# Nanobody variants against the sulfurtransferase subunit TusB

This site on TusB, a sulfurtransferase complex subunit from Oceanospirillales, mixes exposed backbone, nonpolar patches and charges of both signs. A binder must cover it while compensating polar groups for the water they lose. Nothing here is assayed: all structures and effects on binding are model predictions.

Target sequence: MTTLHTINKPSQSSPALSYAQSALLPGDTLLFIEDGVFSLIENSQSCDIIKTLHDQHAITALLPDVRARGLNNRLPEWVTLVDYDRFVELTETHAKTLSWT

Starting nanobody: QVQLQESGGGLVQPGGSLRLSCAASGFKFRYKAMSWVRQAPGEGREWVSGISSVDGRTDYADSVKGRFTIARDNVKNTLYLLMDSLKSDDTAVYYCAKSAGNYDFPREEEFDSWGQGTQVTVSS

Predicted complex (target, then binder):
Amino acid sequence: MTTLHTINKPSQSSPALSYAQSALLPGDTLLFIEDGVFSLIENSQSCDIIKTLHDQHAITALLPDVRARGLNNRLPEWVTLVDYDRFVELTETHAKTLSWT
Amino acid sequence: QVQLQESGGGLVQPGGSLRLSCAASGFKFRYKAMSWVRQAPGEGREWVSGISSVDGRTDYADSVKGRFTIARDNVKNTLYLLMDSLKSDDTAVYYCAKSAGNYDFPREEEFDSWGQGTQVTVSS
Repeated sequence: MTTLHTINKPSQSSPALSYAQSALLPGDTLLFIEDGVFSLIENSQSCDIIKTLHDQHAITALLPDVRARGLNNRLPEWVTLVDYDRFVELTETHAKTLSWT
Repeated sequence: QVQLQESGGGLVQPGGSLRLSCAASGFKFRYKAMSWVRQAPGEGREWVSGISSVDGRTDYADSVKGRFTIARDNVKNTLYLLMDSLKSDDTAVYYCAKSAGNYDFPREEEFDSWGQGTQVTVSS
């Protein structure tokens, strides 16, 4: 029983990441969408926090949102990029989806 | 650096079964979508099956659907292909392939690494 956690706000403007982090259980996936993808910029403070989670949780970002913000080459190798079709499939392969804003 | 080593091929009769393995090293296996690709004599490469690194979603070429099963073991860094109900058309060299980039894409057309391959021969 795994949860897909979506985060659409950067940590500087929202506690969404903090709330999601406190709710994470083994096997859960984080998916950063919209402006949330800014939290993944390499060498940022928020990225350092998220880095502590990637050994136990898949860390993903919505590819269209990354591209729209010019971040293709600014994310760490441990962030997996997913397109819209894969996003839909992730909601199907996880027991539930929680959105954090 | 990146190393992919396939094993488990062999000669088998039609209707038989084989289990292929691919030992992976030199990269973060658990972050990469992985595929099996095959090449019959005198033909191009055919994508066979792929598996996501994120949720383990699998996909298969129509020609093998229902007969082949892809699986991965992220602890042992090993990719598997279980092949059942083998046919003469399945005769090929089978390659383990690593997806390029960070994309989670079970059907991946861009691969940046392959193993040496393992021969599967199905003959009556």

Numbering is sequential along each chain, not by an antibody scheme. Each design is made from, and compared with, the working design, meaning the best so far.

## Asparagine 102 to histidine

This CDR3 replacement is predicted to be neutral, and asparagine stays. Both residues hydrogen-bond to the backbone of target Val79 and Leu81. Histidine gives up a bond to the target Glu77 backbone but rests against Leu75 and Leu81, which may compensate.

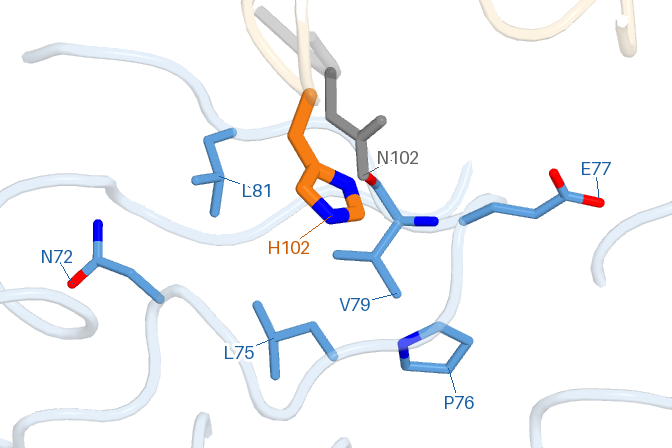
Asparagine 102 (gray) to histidine (orange), with target residues including Glu77, Val79 and Leu81 in blue. These views use one predicted model apiece and draw its polar contacts as dashes; only those that persist from model to model count as bonds in the text.

## Asparagine 102 to glutamate

With glutamate here, computed binding goes down sharply, and the binder cannot be placed reliably. A carboxylate cannot donate asparagine's hydrogen bonds to the target backbone and is probably repelled by target Glu77.

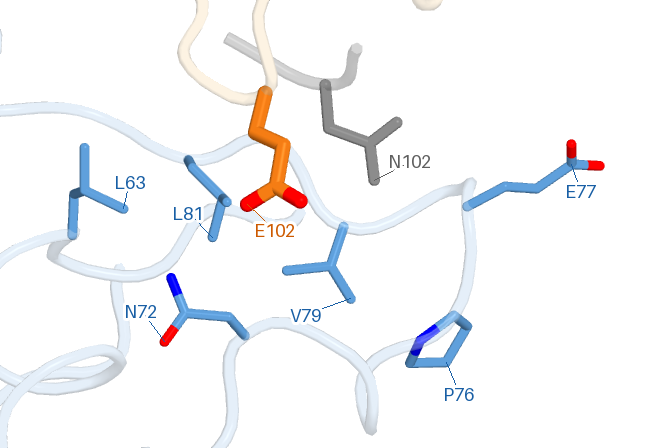
Asparagine 102 to glutamate, overlaid on the earlier pose near target Glu77 and Val79.

## Aspartate 55 to lysine

Lysine at this CDR2 position makes a far poorer predicted binder, with no dependable pose. Binder Asp55 forms a salt bridge with target Arg86, hydrogen-bonds to Thr93 and touches Leu90. Reversing its charge likely turns attraction into repulsion.

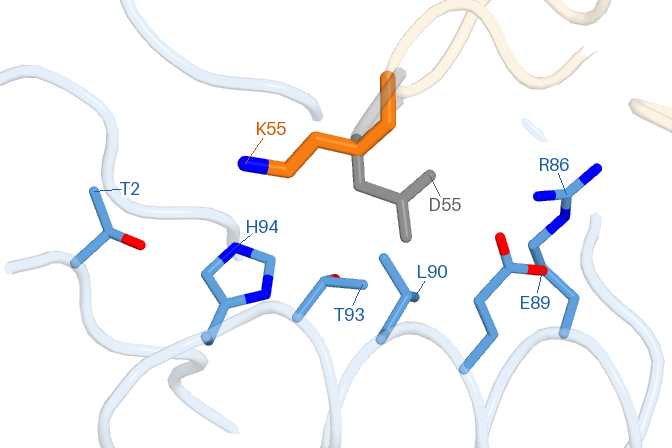
Aspartate 55 to lysine near target Arg86, Leu90 and Thr93.

## Aspartate 104 to proline

Proline in CDR3 is predicted to be strongly deleterious, leaving the binding mode uncertain. Binder Asp104 pairs its backbone with target Leu81 and its charge with target Arg86. Proline lacks both the charge and an amide hydrogen, and may also distort the loop.

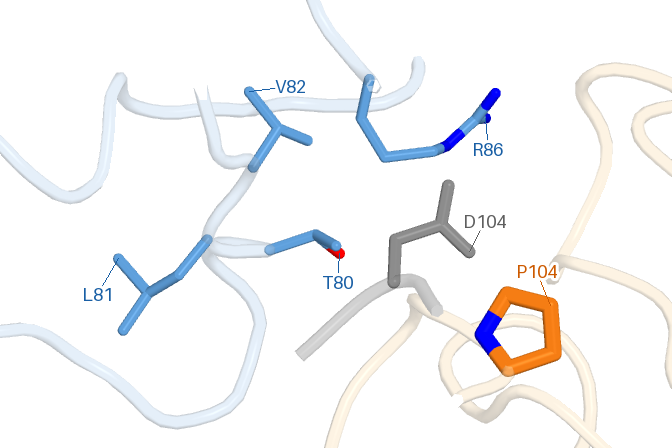
Aspartate 104 to proline, overlaid on the earlier pose near target Leu81 and Arg86.

## Arginine 57 to tyrosine

The modelled interface improves with this CDR2 replacement, which is carried forward. Arginine forms a salt bridge with target Glu89 but sits near the positive target Arg86. Tyrosine lies against target Glu89 and Thr93, while binder Phe105 gains contact with Arg86. Less repulsion and added packing plausibly outweigh the lost bridge.

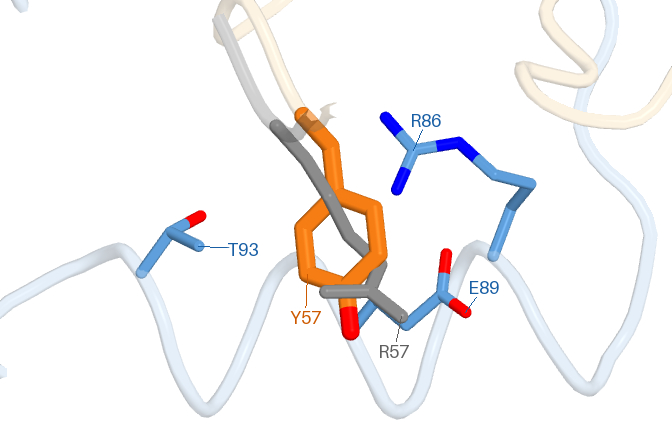
Arginine 57 to tyrosine beside target Arg86, Glu89 and Thr93.

## Lysine 28 to threonine and phenylalanine 105 to asparagine

Computed binding goes up, and both replacements enter the working design. In CDR1, Lys28 only grazes target Glu77, and threonine makes no lasting contact. In CDR3, Phe105 covers target Val82, Asp83 and Arg86, whereas asparagine merely brushes Arg86. This design alone cannot apportion the gain.

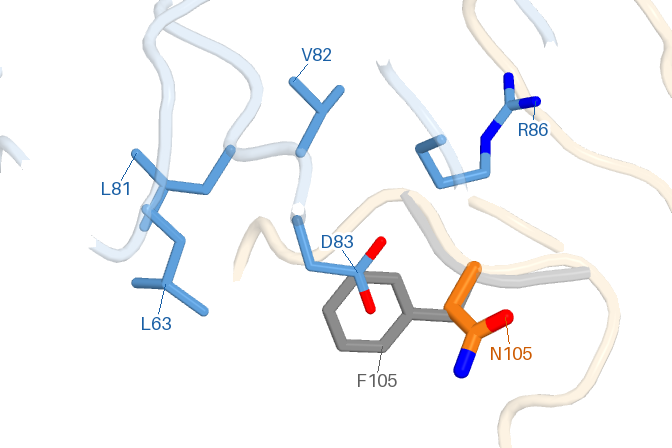
Phenylalanine 105 to asparagine near target Val82, Asp83 and Arg86.

## Glutamate 108 to serine

Serine at this CDR3 position gives a better predicted binder and is retained. Neither residue holds a contact with the target, so contacts do not explain the gain. Removing negative charge near a largely acidic surface may help.

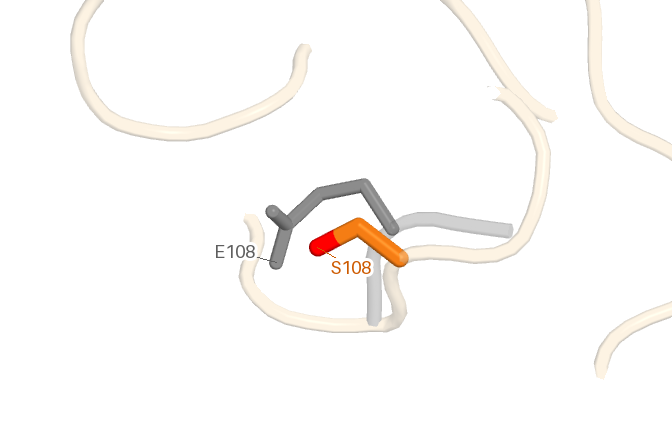
Glutamate 108 to serine, with no target residue close enough to draw.

## Asparagine 105 to phenylalanine

When phenylalanine returns, the modelled interface deteriorates, so asparagine stays. The ring again covers target Val82, Asp83 and Arg86, but binder Tyr103 loses its hydrogen bond to Asp83, and binder Arg107 its salt bridge to target Glu89. The smaller residue seems to let its neighbors make these polar contacts.

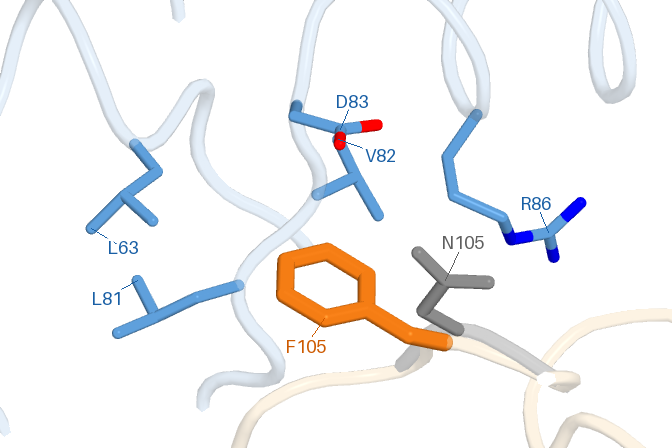
Asparagine 105 to phenylalanine near target Val82, Asp83 and Arg86.

## Tyrosine 103 to asparagine

Computed binding is essentially unchanged by this replacement, and tyrosine remains. Tyr103 contacts target Leu63 and hydrogen-bonds to Asp83, while asparagine scarcely reaches Leu63 and Leu81. Binder Asn105 takes up a bond to Asp83, perhaps offsetting the loss.

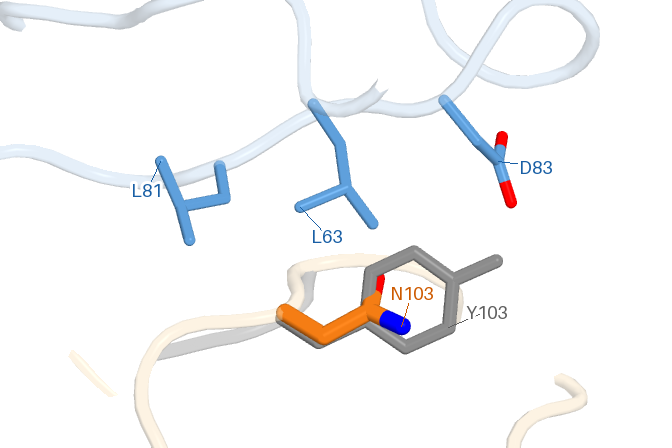
Tyrosine 103 to asparagine beside target Leu63, Leu81 and Asp83.

## Arginine 30 to lysine

This CDR1 replacement is predicted to be neutral and is not adopted. Arginine bonds to the target His54 backbone and forms a salt bridge with target Asp55, which lysine only skims. These interactions apparently contribute little, possibly because water competes for them.

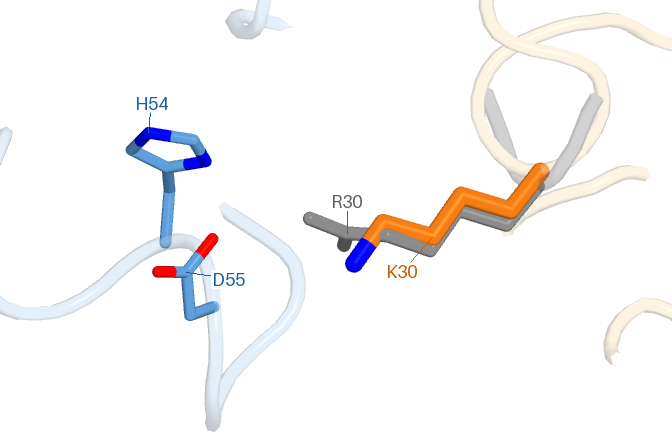
Arginine 30 to lysine near target His54 and Asp55.

## Asparagine 102 to aspartate

Aspartate yields a much poorer predicted binder. The bonds to the backbone of target Glu77, Val79 and Leu81 vanish, leaving a marginal contact with Arg67 in a different pose, and binder Tyr103 leaves target Leu63. Since aspartate matches asparagine in size, the charge and missing donor are the likely causes.

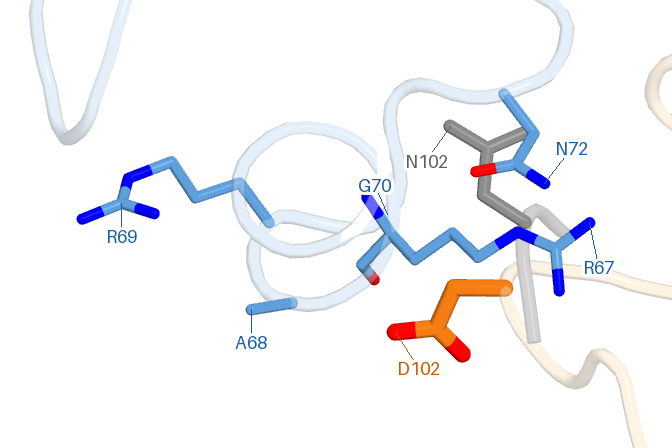
Asparagine 102 to aspartate, with the old binder overlaid on the new pose near target Arg67 and Arg69.

## Aspartate 104 to isoleucine

Computed binding goes down steeply with isoleucine, and no reliable complex emerges. Unlike proline, it keeps the backbone amide hydrogen. The shared outcome suggests that the salt bridge to target Arg86 matters, although branched bulk could also interfere.

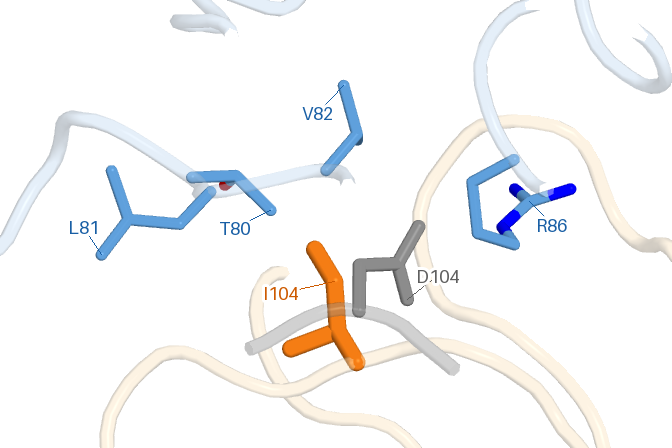
Aspartate 104 to isoleucine, overlaid on the earlier pose near target Leu81 and Arg86.

## Aspartate 55 to tyrosine

The modelled interface deteriorates severely with this replacement. Tyrosine touches target Thr93 and hydrogen-bonds to His94, but target Arg86 loses both the salt bridge from this position and its bond to binder Ser52. New contacts, including hydrogen bonds from binder Tyr57, appear unable to compensate.

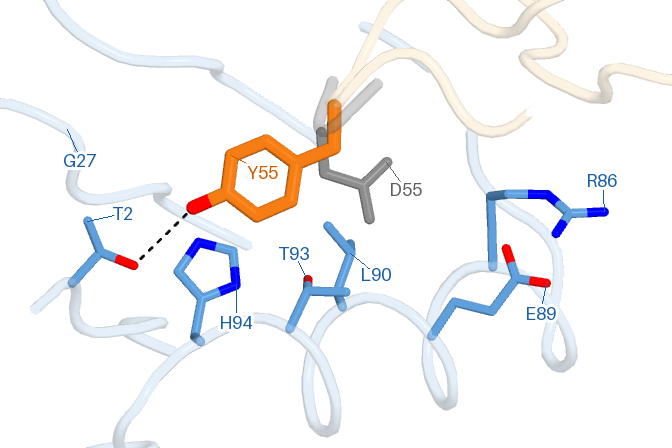
Aspartate 55 to tyrosine near target Arg86, Thr93 and His94.

## Tyrosine 31 to alanine

Truncating this CDR1 residue is predicted to be highly deleterious. Alanine still touches target Trp78 and its backbone bonds to Thr80, while binder Thr28 gains contacts with target Glu77 and Trp78. However, tyrosine's hydrogen bond to target His54 disappears, which may account for the decline.

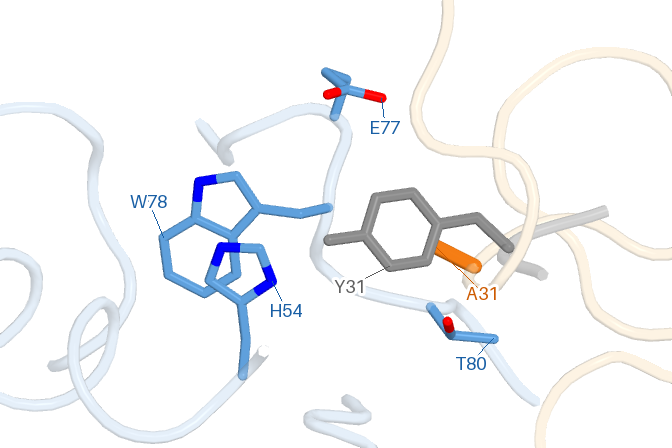
Tyrosine 31 to alanine beside target His54, Trp78 and Thr80.

## Serine 52 to glutamine and aspartate 55 to glutamate

Together these replacements give a far poorer predicted binder, whose placement is uncertain. Binder Ser52 and Asp55 both engage target Arg86. Charge is preserved, so the longer side chains probably fit badly, though neither can be blamed individually.

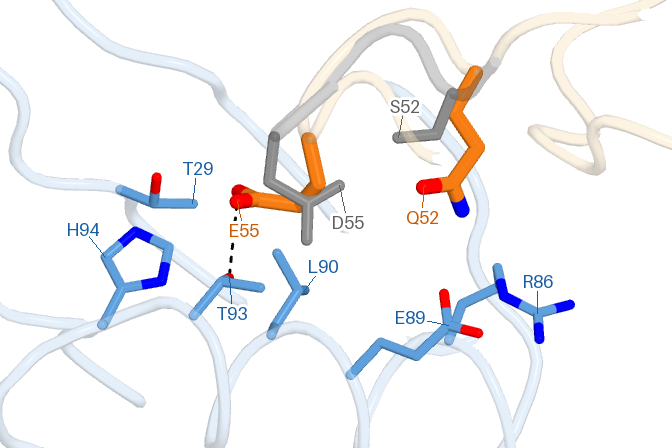
Serine 52 to glutamine and aspartate 55 to glutamate near target Arg86 and Thr93.

## Arginine 107 to lysine

Computed binding goes down with lysine at this CDR3 position. Arginine forms a salt bridge with target Glu89, whereas lysine finds no stable partner. Arginine's reach and broad guanidinium group seem to matter beyond charge alone.

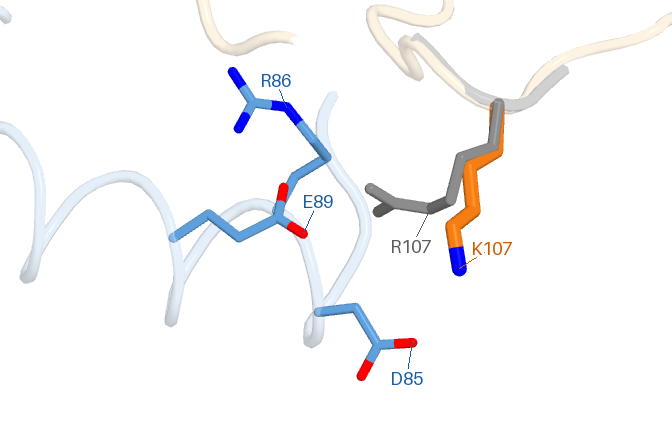
Arginine 107 to lysine near target Asp85, Arg86 and Glu89.

## Valine 54 to leucine and tyrosine 57 to arginine

This pair is predicted to be strongly deleterious. Leucine keeps valine's contacts with target Thr60 and Leu90 but loses Thr80. Arginine regains the bridge to target Glu89 and again approaches target Arg86, which loses its bond to binder Ser52. The earlier comparison at position 57 implicates arginine, but leucine's share is unresolved.

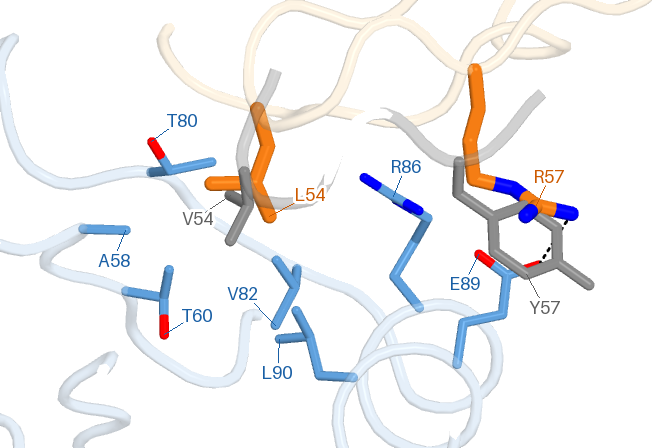
Valine 54 to leucine and tyrosine 57 to arginine near target Thr60, Arg86 and Glu89.

## Tyrosine 31 to asparagine

Computed binding holds steady with asparagine, and tyrosine is kept. The hydrogen bond to target His54 survives, although contact with target Trp78 and the salt bridge from binder Arg30 are lost. Set beside alanine, this suggests that the His54 bond matters more than the ring.

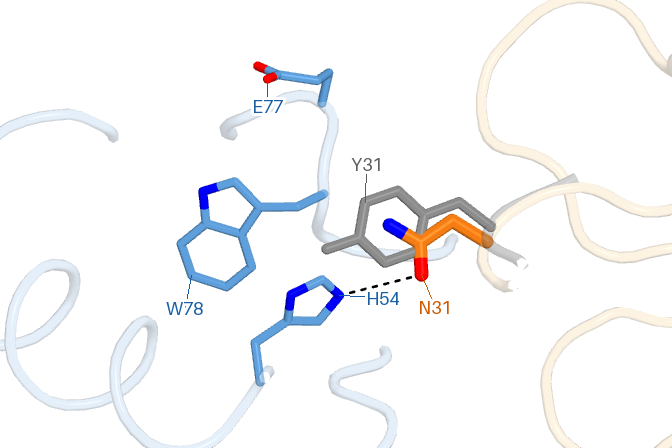
Tyrosine 31 to asparagine beside target His54, Glu77 and Trp78.

## The resulting design and the preferences of the site

The best design of the series is a far better predicted binder than the start. It carries lysine 28 to threonine, arginine 57 to tyrosine, phenylalanine 105 to asparagine and glutamate 108 to serine.

Final sequence: QVQLQESGGGLVQPGGSLRLSCAASGFTFRYKAMSWVRQAPGEGREWVSGISSVDGYTDYADSVKGRFTIARDNVKNTLYLLMDSLKSDDTAVYYCAKSAGNYDNPRSEEFDSWGQGTQVTVSS

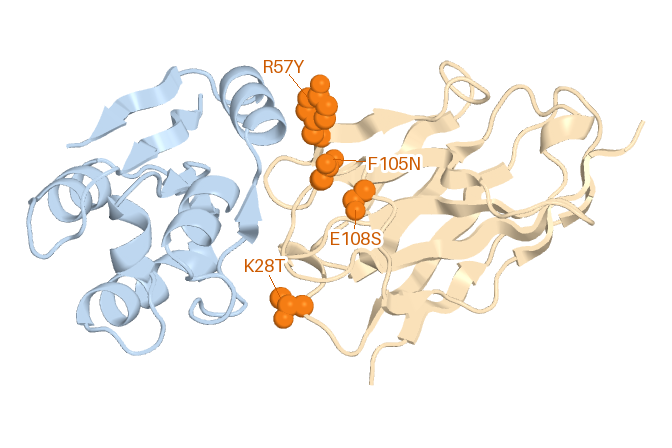
The final complex, with the target pale blue, the binder pale orange and side chains that differ from the start as orange spheres.

The predictions favor a binder that surrounds target Arg86 with aspartates at 55 and 104, supported by serine at 52. Along the exposed target backbone from Glu77 to Leu81, they favor an uncharged hydrogen-bond donor at binder position 102, either asparagine or histidine. Position 31 needs a hydrogen-bonding partner for target His54, and target Glu89 is best met by tyrosine at 57 and arginine at 107. Small polar residues suit 105 and 108, while 30 and 103 tolerate the replacements tried.

The computed results argue against acids at 102, loss of either aspartate, lengthening 52 and 55 together, arginine at 57, phenylalanine at 105, lysine at 107 and alanine at 31.